User: How does this nanobody sit on its target, bacterial holo-[acyl-carrier-protein] synthase?

Target: MIVGLGTDIVEVERIRRLVRSEAFLRKVFTEGERRYCDGKADPALSYAARFAAKEAVAKALGTGFGEHCALLDVEVVRSESGVPGVALSGAAAGRAHVMGIADWLLSLSHTDGMAIATALAQSRTVS

Starting nanobody: QVQLQESGGGLVQAGGSLRLSCAASGNISSIDEIGWYRQAPGKEREFVAAIAIRDITFYADSVKGRFTISRDNAKNTVYLQMNSLKPEDTAVYYCASNAGDYWGQGTQVTVSS

Modelled complex:
């Protein structure tokens, strides 16, 4: 059963400017995300998509970012097949547990100028 | 063009508080981040705190828990509330847009023992 849905869109150039700051990077992106993004030809595209994804997940949790969901609580990960996914920690994981969330679906897309993410939270199926 | 003007600096006793203001004007839509930096005599300018898009805030380790950055979008002004001030916080404090695209002129903060 779907229990949360969020989408977010962000300008790539805004993120490109922000990621010039190491302090911003450490506040927003996990070490794993930074390693992945920094390995790309244009890291700003990957950072923007992940920024949008974190916002989309926070919207799907119904919390936004704050005491119940920090930016670092949400990590964009990849499966063996390369499909993007969500790993939660900290307060965000606690919120997801209370909501009965078992799985996430994550979709990312971008143009030269914009990045978009959609996050869908699914509950455990109880028979 | 962006103009940034700091205010609120001064002399304060250790343990005291000050609130700095950074008023922005000009092409406000180009600003993704307003940050505070400080420079003590003979030292390099160092990052203090910033507020970015979506009200994301971040702080240098040396000021976490003591300083709070906030924004009033109606006034295009960013505030730095500095509590539990220490002599080592003595510096000229600058606000800057987008990690250094434009800088204010600076305001002196002096914390006495």

Reply: All structures and binding outcomes here come from computation, not experiment. Numbering is sequential along each chain, without an antibody scheme.

The binder's CDR2 residues A52, I53, I56 and F58 cover a largely hydrophobic patch formed by target L18, A23, F24, K27, V28, F51 and L71. Binder R54 forms salt bridges with target D8 and E55. CDR1's D32 pairs with target R14 and R17, CDR3's D101 pairs with target R20, and framework F47 rests against target A23.

User: What does the first round, I31V with A52L, do?

Reply: Computed binding goes down sharply, and no reliable pose emerges. In the starting design, I31 only grazes target R14, while A52 lies against target F24. Leucine may crowd that ring, but neither substitution is tested alone.

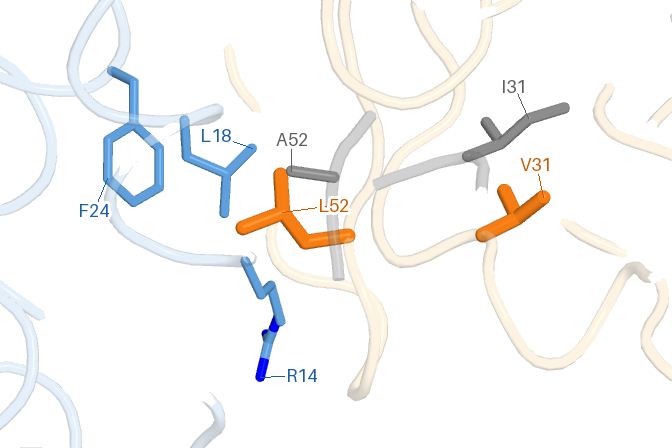
A52L and I31V near target R14, L18 and F24, with old side chains gray, new ones orange and target residues blue. These views use one predicted model apiece and draw its polar contacts as dashes; only those that persist from model to model count as bonds in the text.

User: What about R54D?

Reply: It ranks far worse, with no dependable pose. Besides its salt bridges, the arginine hydrogen-bonds to the backbone of target I9 and lies against target F51. Aspartate is shorter and would probably be repelled by target D8 and E55.

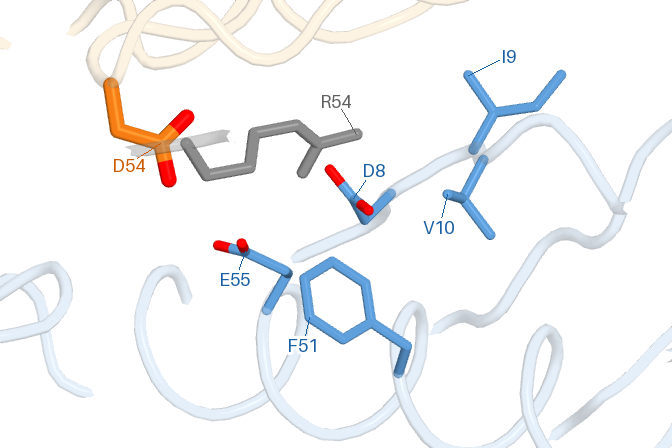
R54D with target D8, I9, F51 and E55.

User: And T57R with D101R?

Reply: The pair is predicted to impair binding severely, leaving the placement uncertain. T57 has a backbone hydrogen bond to target K27, and D101 bridges to target R20. Added positive charge near these basic residues is a plausible problem, though the two effects cannot be separated.

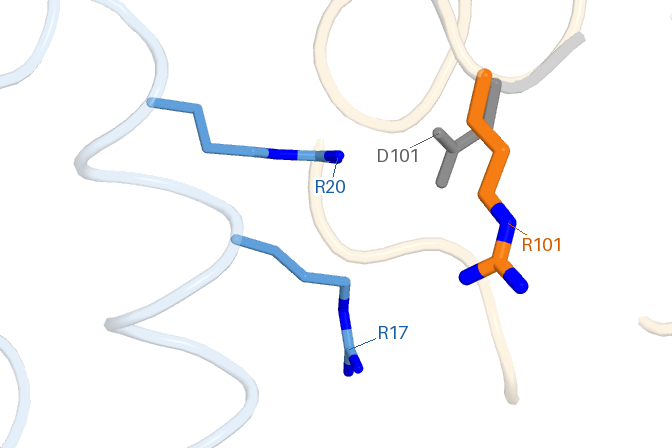
D101R near target R17 and R20, with the variant laid onto the earlier pose.

User: How does F58V fare?

Reply: It ranks worse. Valine keeps the contacts with target A23 and K27 but loses F24, suggesting it is too short to span the patch.

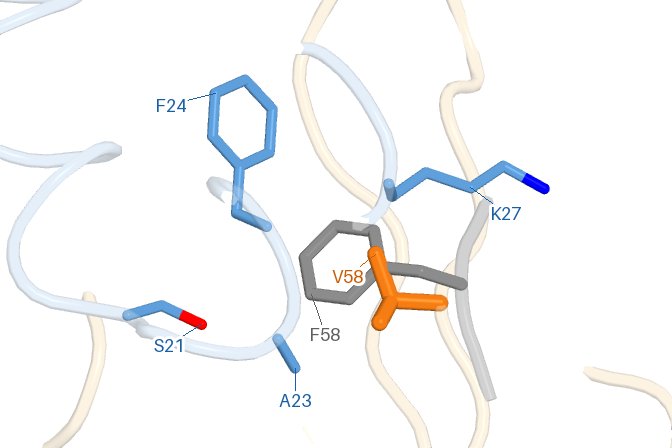
F58V with target A23, F24 and K27.

User: What happens with T57I?

Reply: It is predicted to improve binding, and this design becomes the incumbent. Both residues make the same backbone hydrogen bond to target K27, so the contacts do not explain the gain.

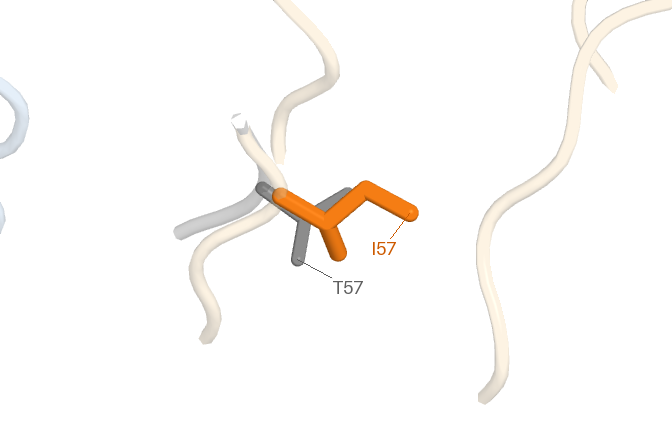
T57I, with no target residue close enough to be drawn.

User: What about E33I in CDR1?

Reply: Computed binding goes down steeply, and the pose becomes unreliable. E33 only brushes target L18 and S21, which hardly accounts for this. Its charge might suit the arginine-rich surroundings.

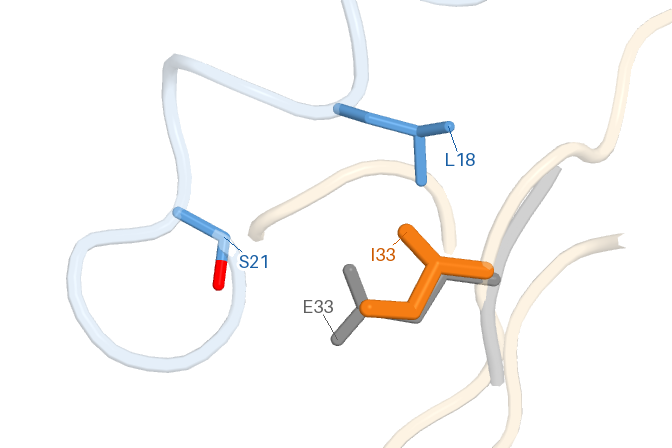
E33I with target L18 and S21.

User: And A99G in CDR3?

Reply: It is predicted to be very harmful, with no trustworthy pose. A99 has only a marginal contact with target S21, so the cause may be glycine's flexibility loosening the loop.

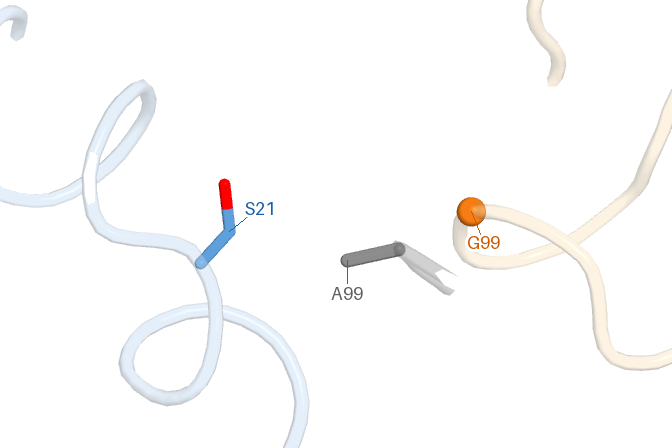
A99G beside target S21.

User: What does D32P do?

Reply: It ranks far worse and cannot be placed with confidence. D32 sits against target R14 and L18 and forms salt bridges with R14 and R17. Proline removes the charge and restricts the backbone, and either could matter.

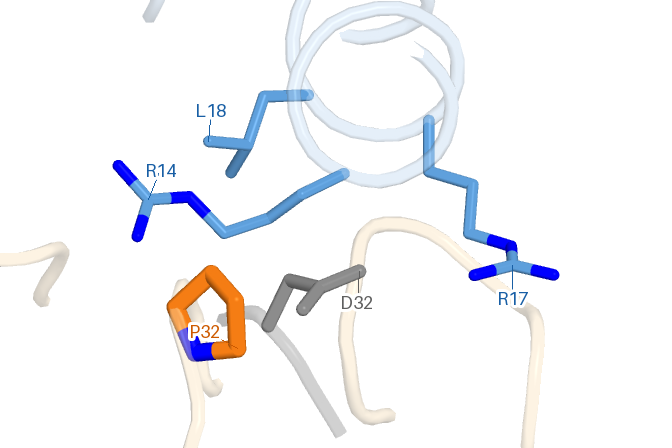
D32P with target R14, R17 and L18.

User: How about I56L?

Reply: It is predicted to diminish binding greatly. Leucine still meets target F24, F51 and L71 but loses V28. Binder A52 also loses target F24, and binder N98 loses its backbone hydrogen bond to target R20. Since the side chains are isomers, this pocket seems to select for isoleucine's branching.

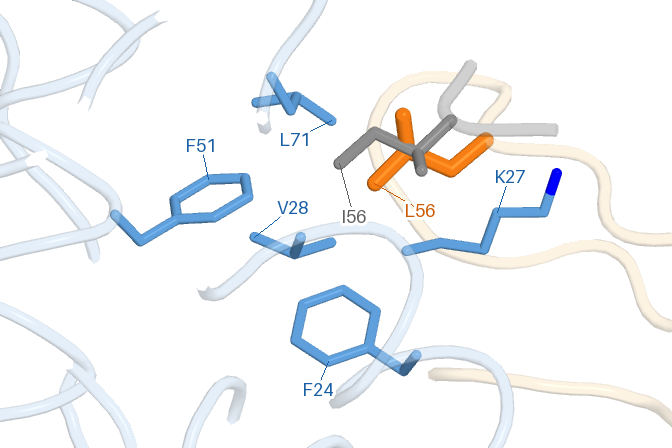
I56L among target F24, V28, F51 and L71.

User: And I53A?

Reply: Computed binding goes down heavily, with no settled pose. I53 nestles against target R14, L18 and F51, and alanine probably leaves that space unfilled.

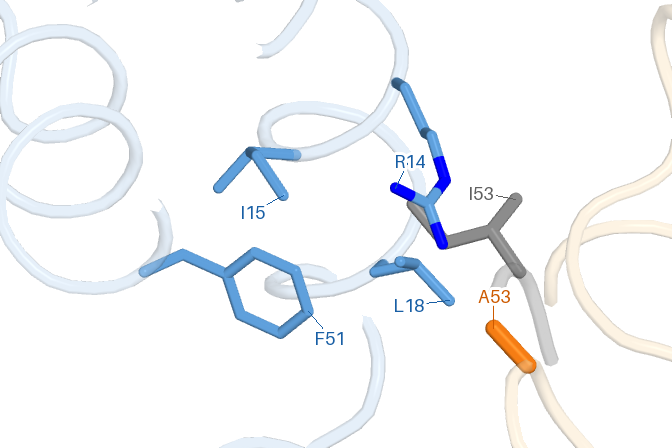
I53A with target R14, L18 and F51.

User: What about D101W?

Reply: It is predicted to impair binding badly, and no credible pose remains. Tryptophan cannot replace the salt bridge to target R20, and its bulk may also be hard to accommodate.

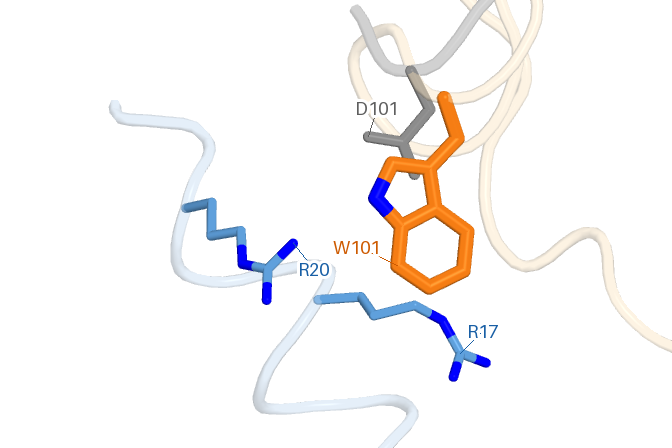
D101W near target R17 and R20.

User: How does N98D compare?

Reply: It ranks worse. The backbone hydrogen bond to target R20 persists, so the contacts leave the decline unexplained. An acid near an arginine is not automatically favored.

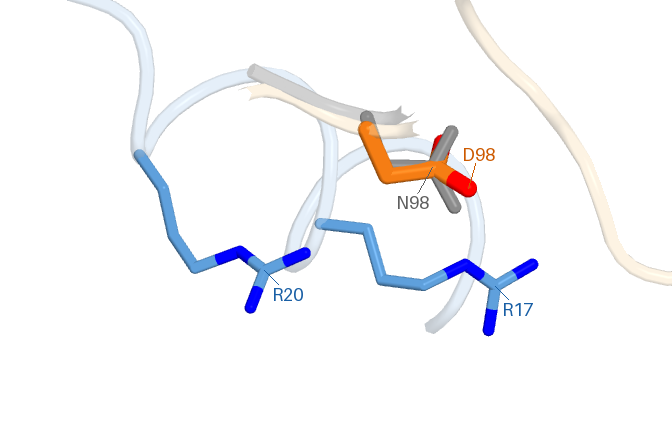
N98D near target R17 and R20.

User: What about R54K with D101V?

Reply: Together they are predicted to be very harmful. Lysine keeps the salt bridges to target D8 and E55 but loses the I9 hydrogen bond and the F51 contact. Valine scarcely reaches target R20, and binder N98 loses its bond to that residue too. Both sites lose interactions, so neither substitution can take all the blame.

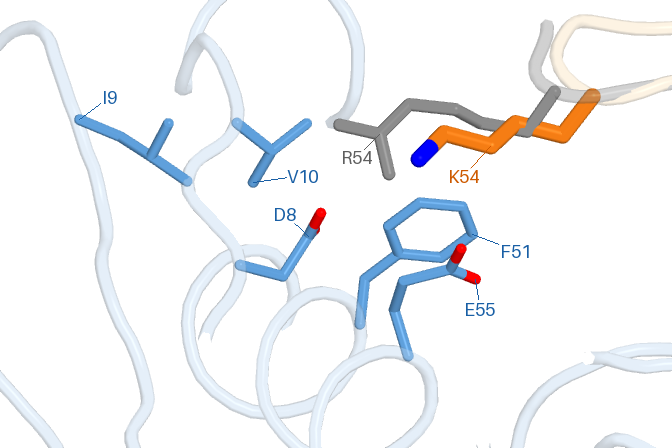
R54K with target D8, I9, F51 and E55.

User: And S30A with F58L?

Reply: Computed binding goes up, making this the incumbent, with I57 retained. S30 only skims target R17, and alanine makes no lasting contact. L58 keeps target A23, F24 and K27, so an aromatic ring seems unnecessary if the side chain reaches further than valine. The gain cannot be assigned to either substitution alone.

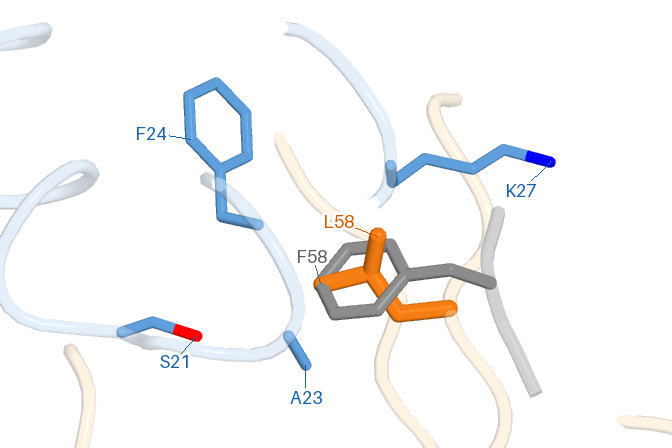
F58L with target A23, F24 and K27.

User: What does R54T do?

Reply: It ranks far worse, and the pose shifts. Threonine leaves the arginine's site for target D42, L45 and D112, hydrogen-bonding to D42. Binder D32 and I53 lose target L18, and binder A52 loses target F24. This suggests the arginine helps anchor the whole nanobody.

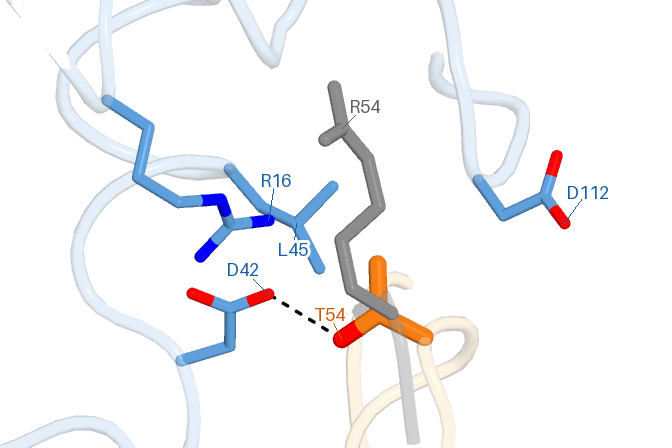
R54T near target D42, L45 and D112, with the old binder laid onto the new pose.

User: How about I56M?

Reply: It is predicted to diminish binding markedly, with no reliable placement. Flexible, unbranched methionine probably fits poorly among target F24, V28, F51 and L71. As with leucine, being hydrophobic appears insufficient.

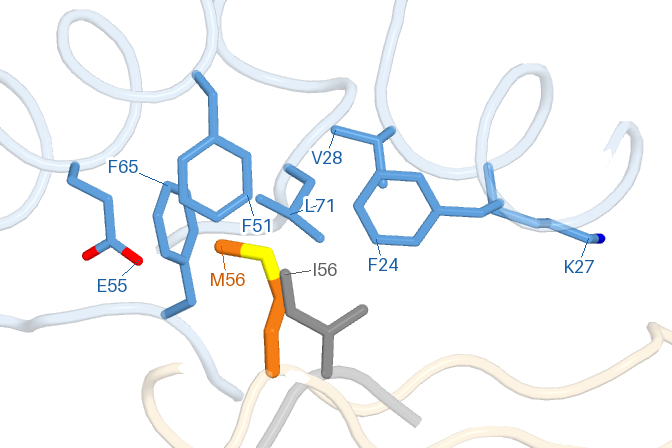
I56M among target F24, V28, F51 and L71.

User: And R54M?

Reply: Computed binding goes down sharply, and the pose is uncertain. Methionine offers a long chain but cannot reproduce arginine's polar bonds to target D8, E55 and I9, so length alone seems inadequate.

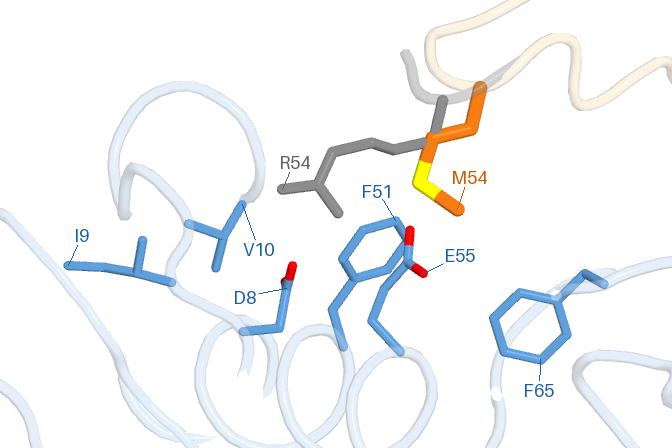
R54M with target D8, I9, F51 and E55.

User: What happens with A99V?

Reply: It is predicted to boost binding and joins the incumbent. Where alanine only grazes target S21, valine presses against both R20 and S21, although binder D32 loses target L18. Given the glycine result, a little more bulk here appears to fill the gap or steady the loop.

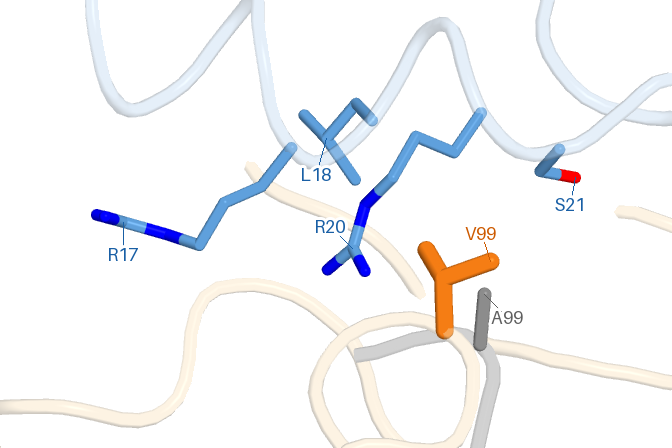
A99V with target R20 and S21.

User: And R54Y with L58D?

Reply: The pair ranks far worse. Tyrosine contacts target F51, E55, F65 and L71 and hydrogen-bonds to E55, but gives up the salt bridges and the I9 bond. D58 keeps target A23 and gains a salt bridge to target R26 while losing F24 and K27. Neighboring contacts rearrange, and binder D32 loses its bridge to target R17. The new interactions apparently fail to compensate, though each substitution's share is unknown.

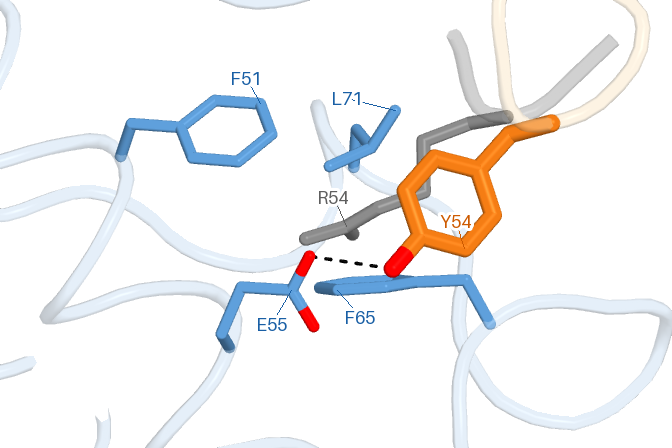
R54Y with target F51, E55, F65 and L71, with the old binder laid onto the new pose.

User: Which design is best overall?

Reply: The one carrying S30A, T57I, F58L and A99V. It ranks far better than the start, and its interface is predicted with confidence.

Final nanobody: QVQLQESGGGLVQAGGSLRLSCAASGNISAIDEIGWYRQAPGKEREFVAAIAIRDIILYADSVKGRFTISRDNAKNTVYLQMNSLKPEDTAVYYCASNVGDYWGQGTQVTVSS

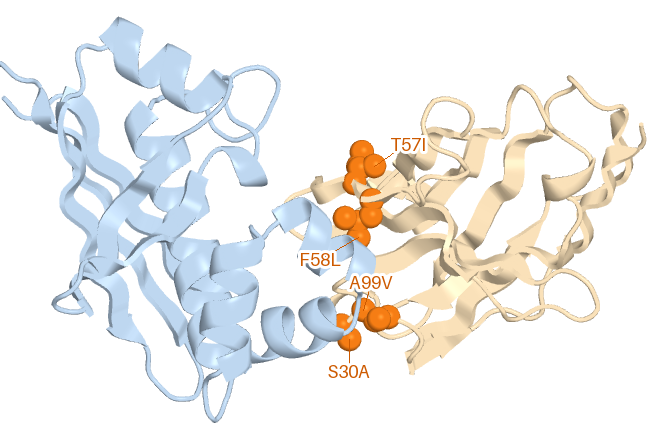
The final complex, with the target pale blue, the binder pale orange and side chains that differ from the start as orange spheres.

User: So what does this target want from a binder?

Reply: The predictions favor a closely fitted hydrophobic center with complementary charges around it. In the center, they favor isoleucine at binder 53 against target L18 and F51, isoleucine at 56 among target F24, V28, F51 and L71, and a hydrophobic side chain at 58 long enough to reach target F24. Around it, they favor arginine at binder 54 for target D8, E55 and the I9 backbone, aspartate at 32 for target R14 and R17, and aspartate at 101 for target R20.

Valine at binder 99 adds contact at the edge, and isoleucine at 57 is favored for reasons the contacts do not reveal. Binder E33 and N98 are worth keeping, as is the small A52, on weaker evidence. The predictions argue against removing the paired charges, shrinking 53, placing glycine at 99, or assuming that a similar hydrophobic residue will serve at 56.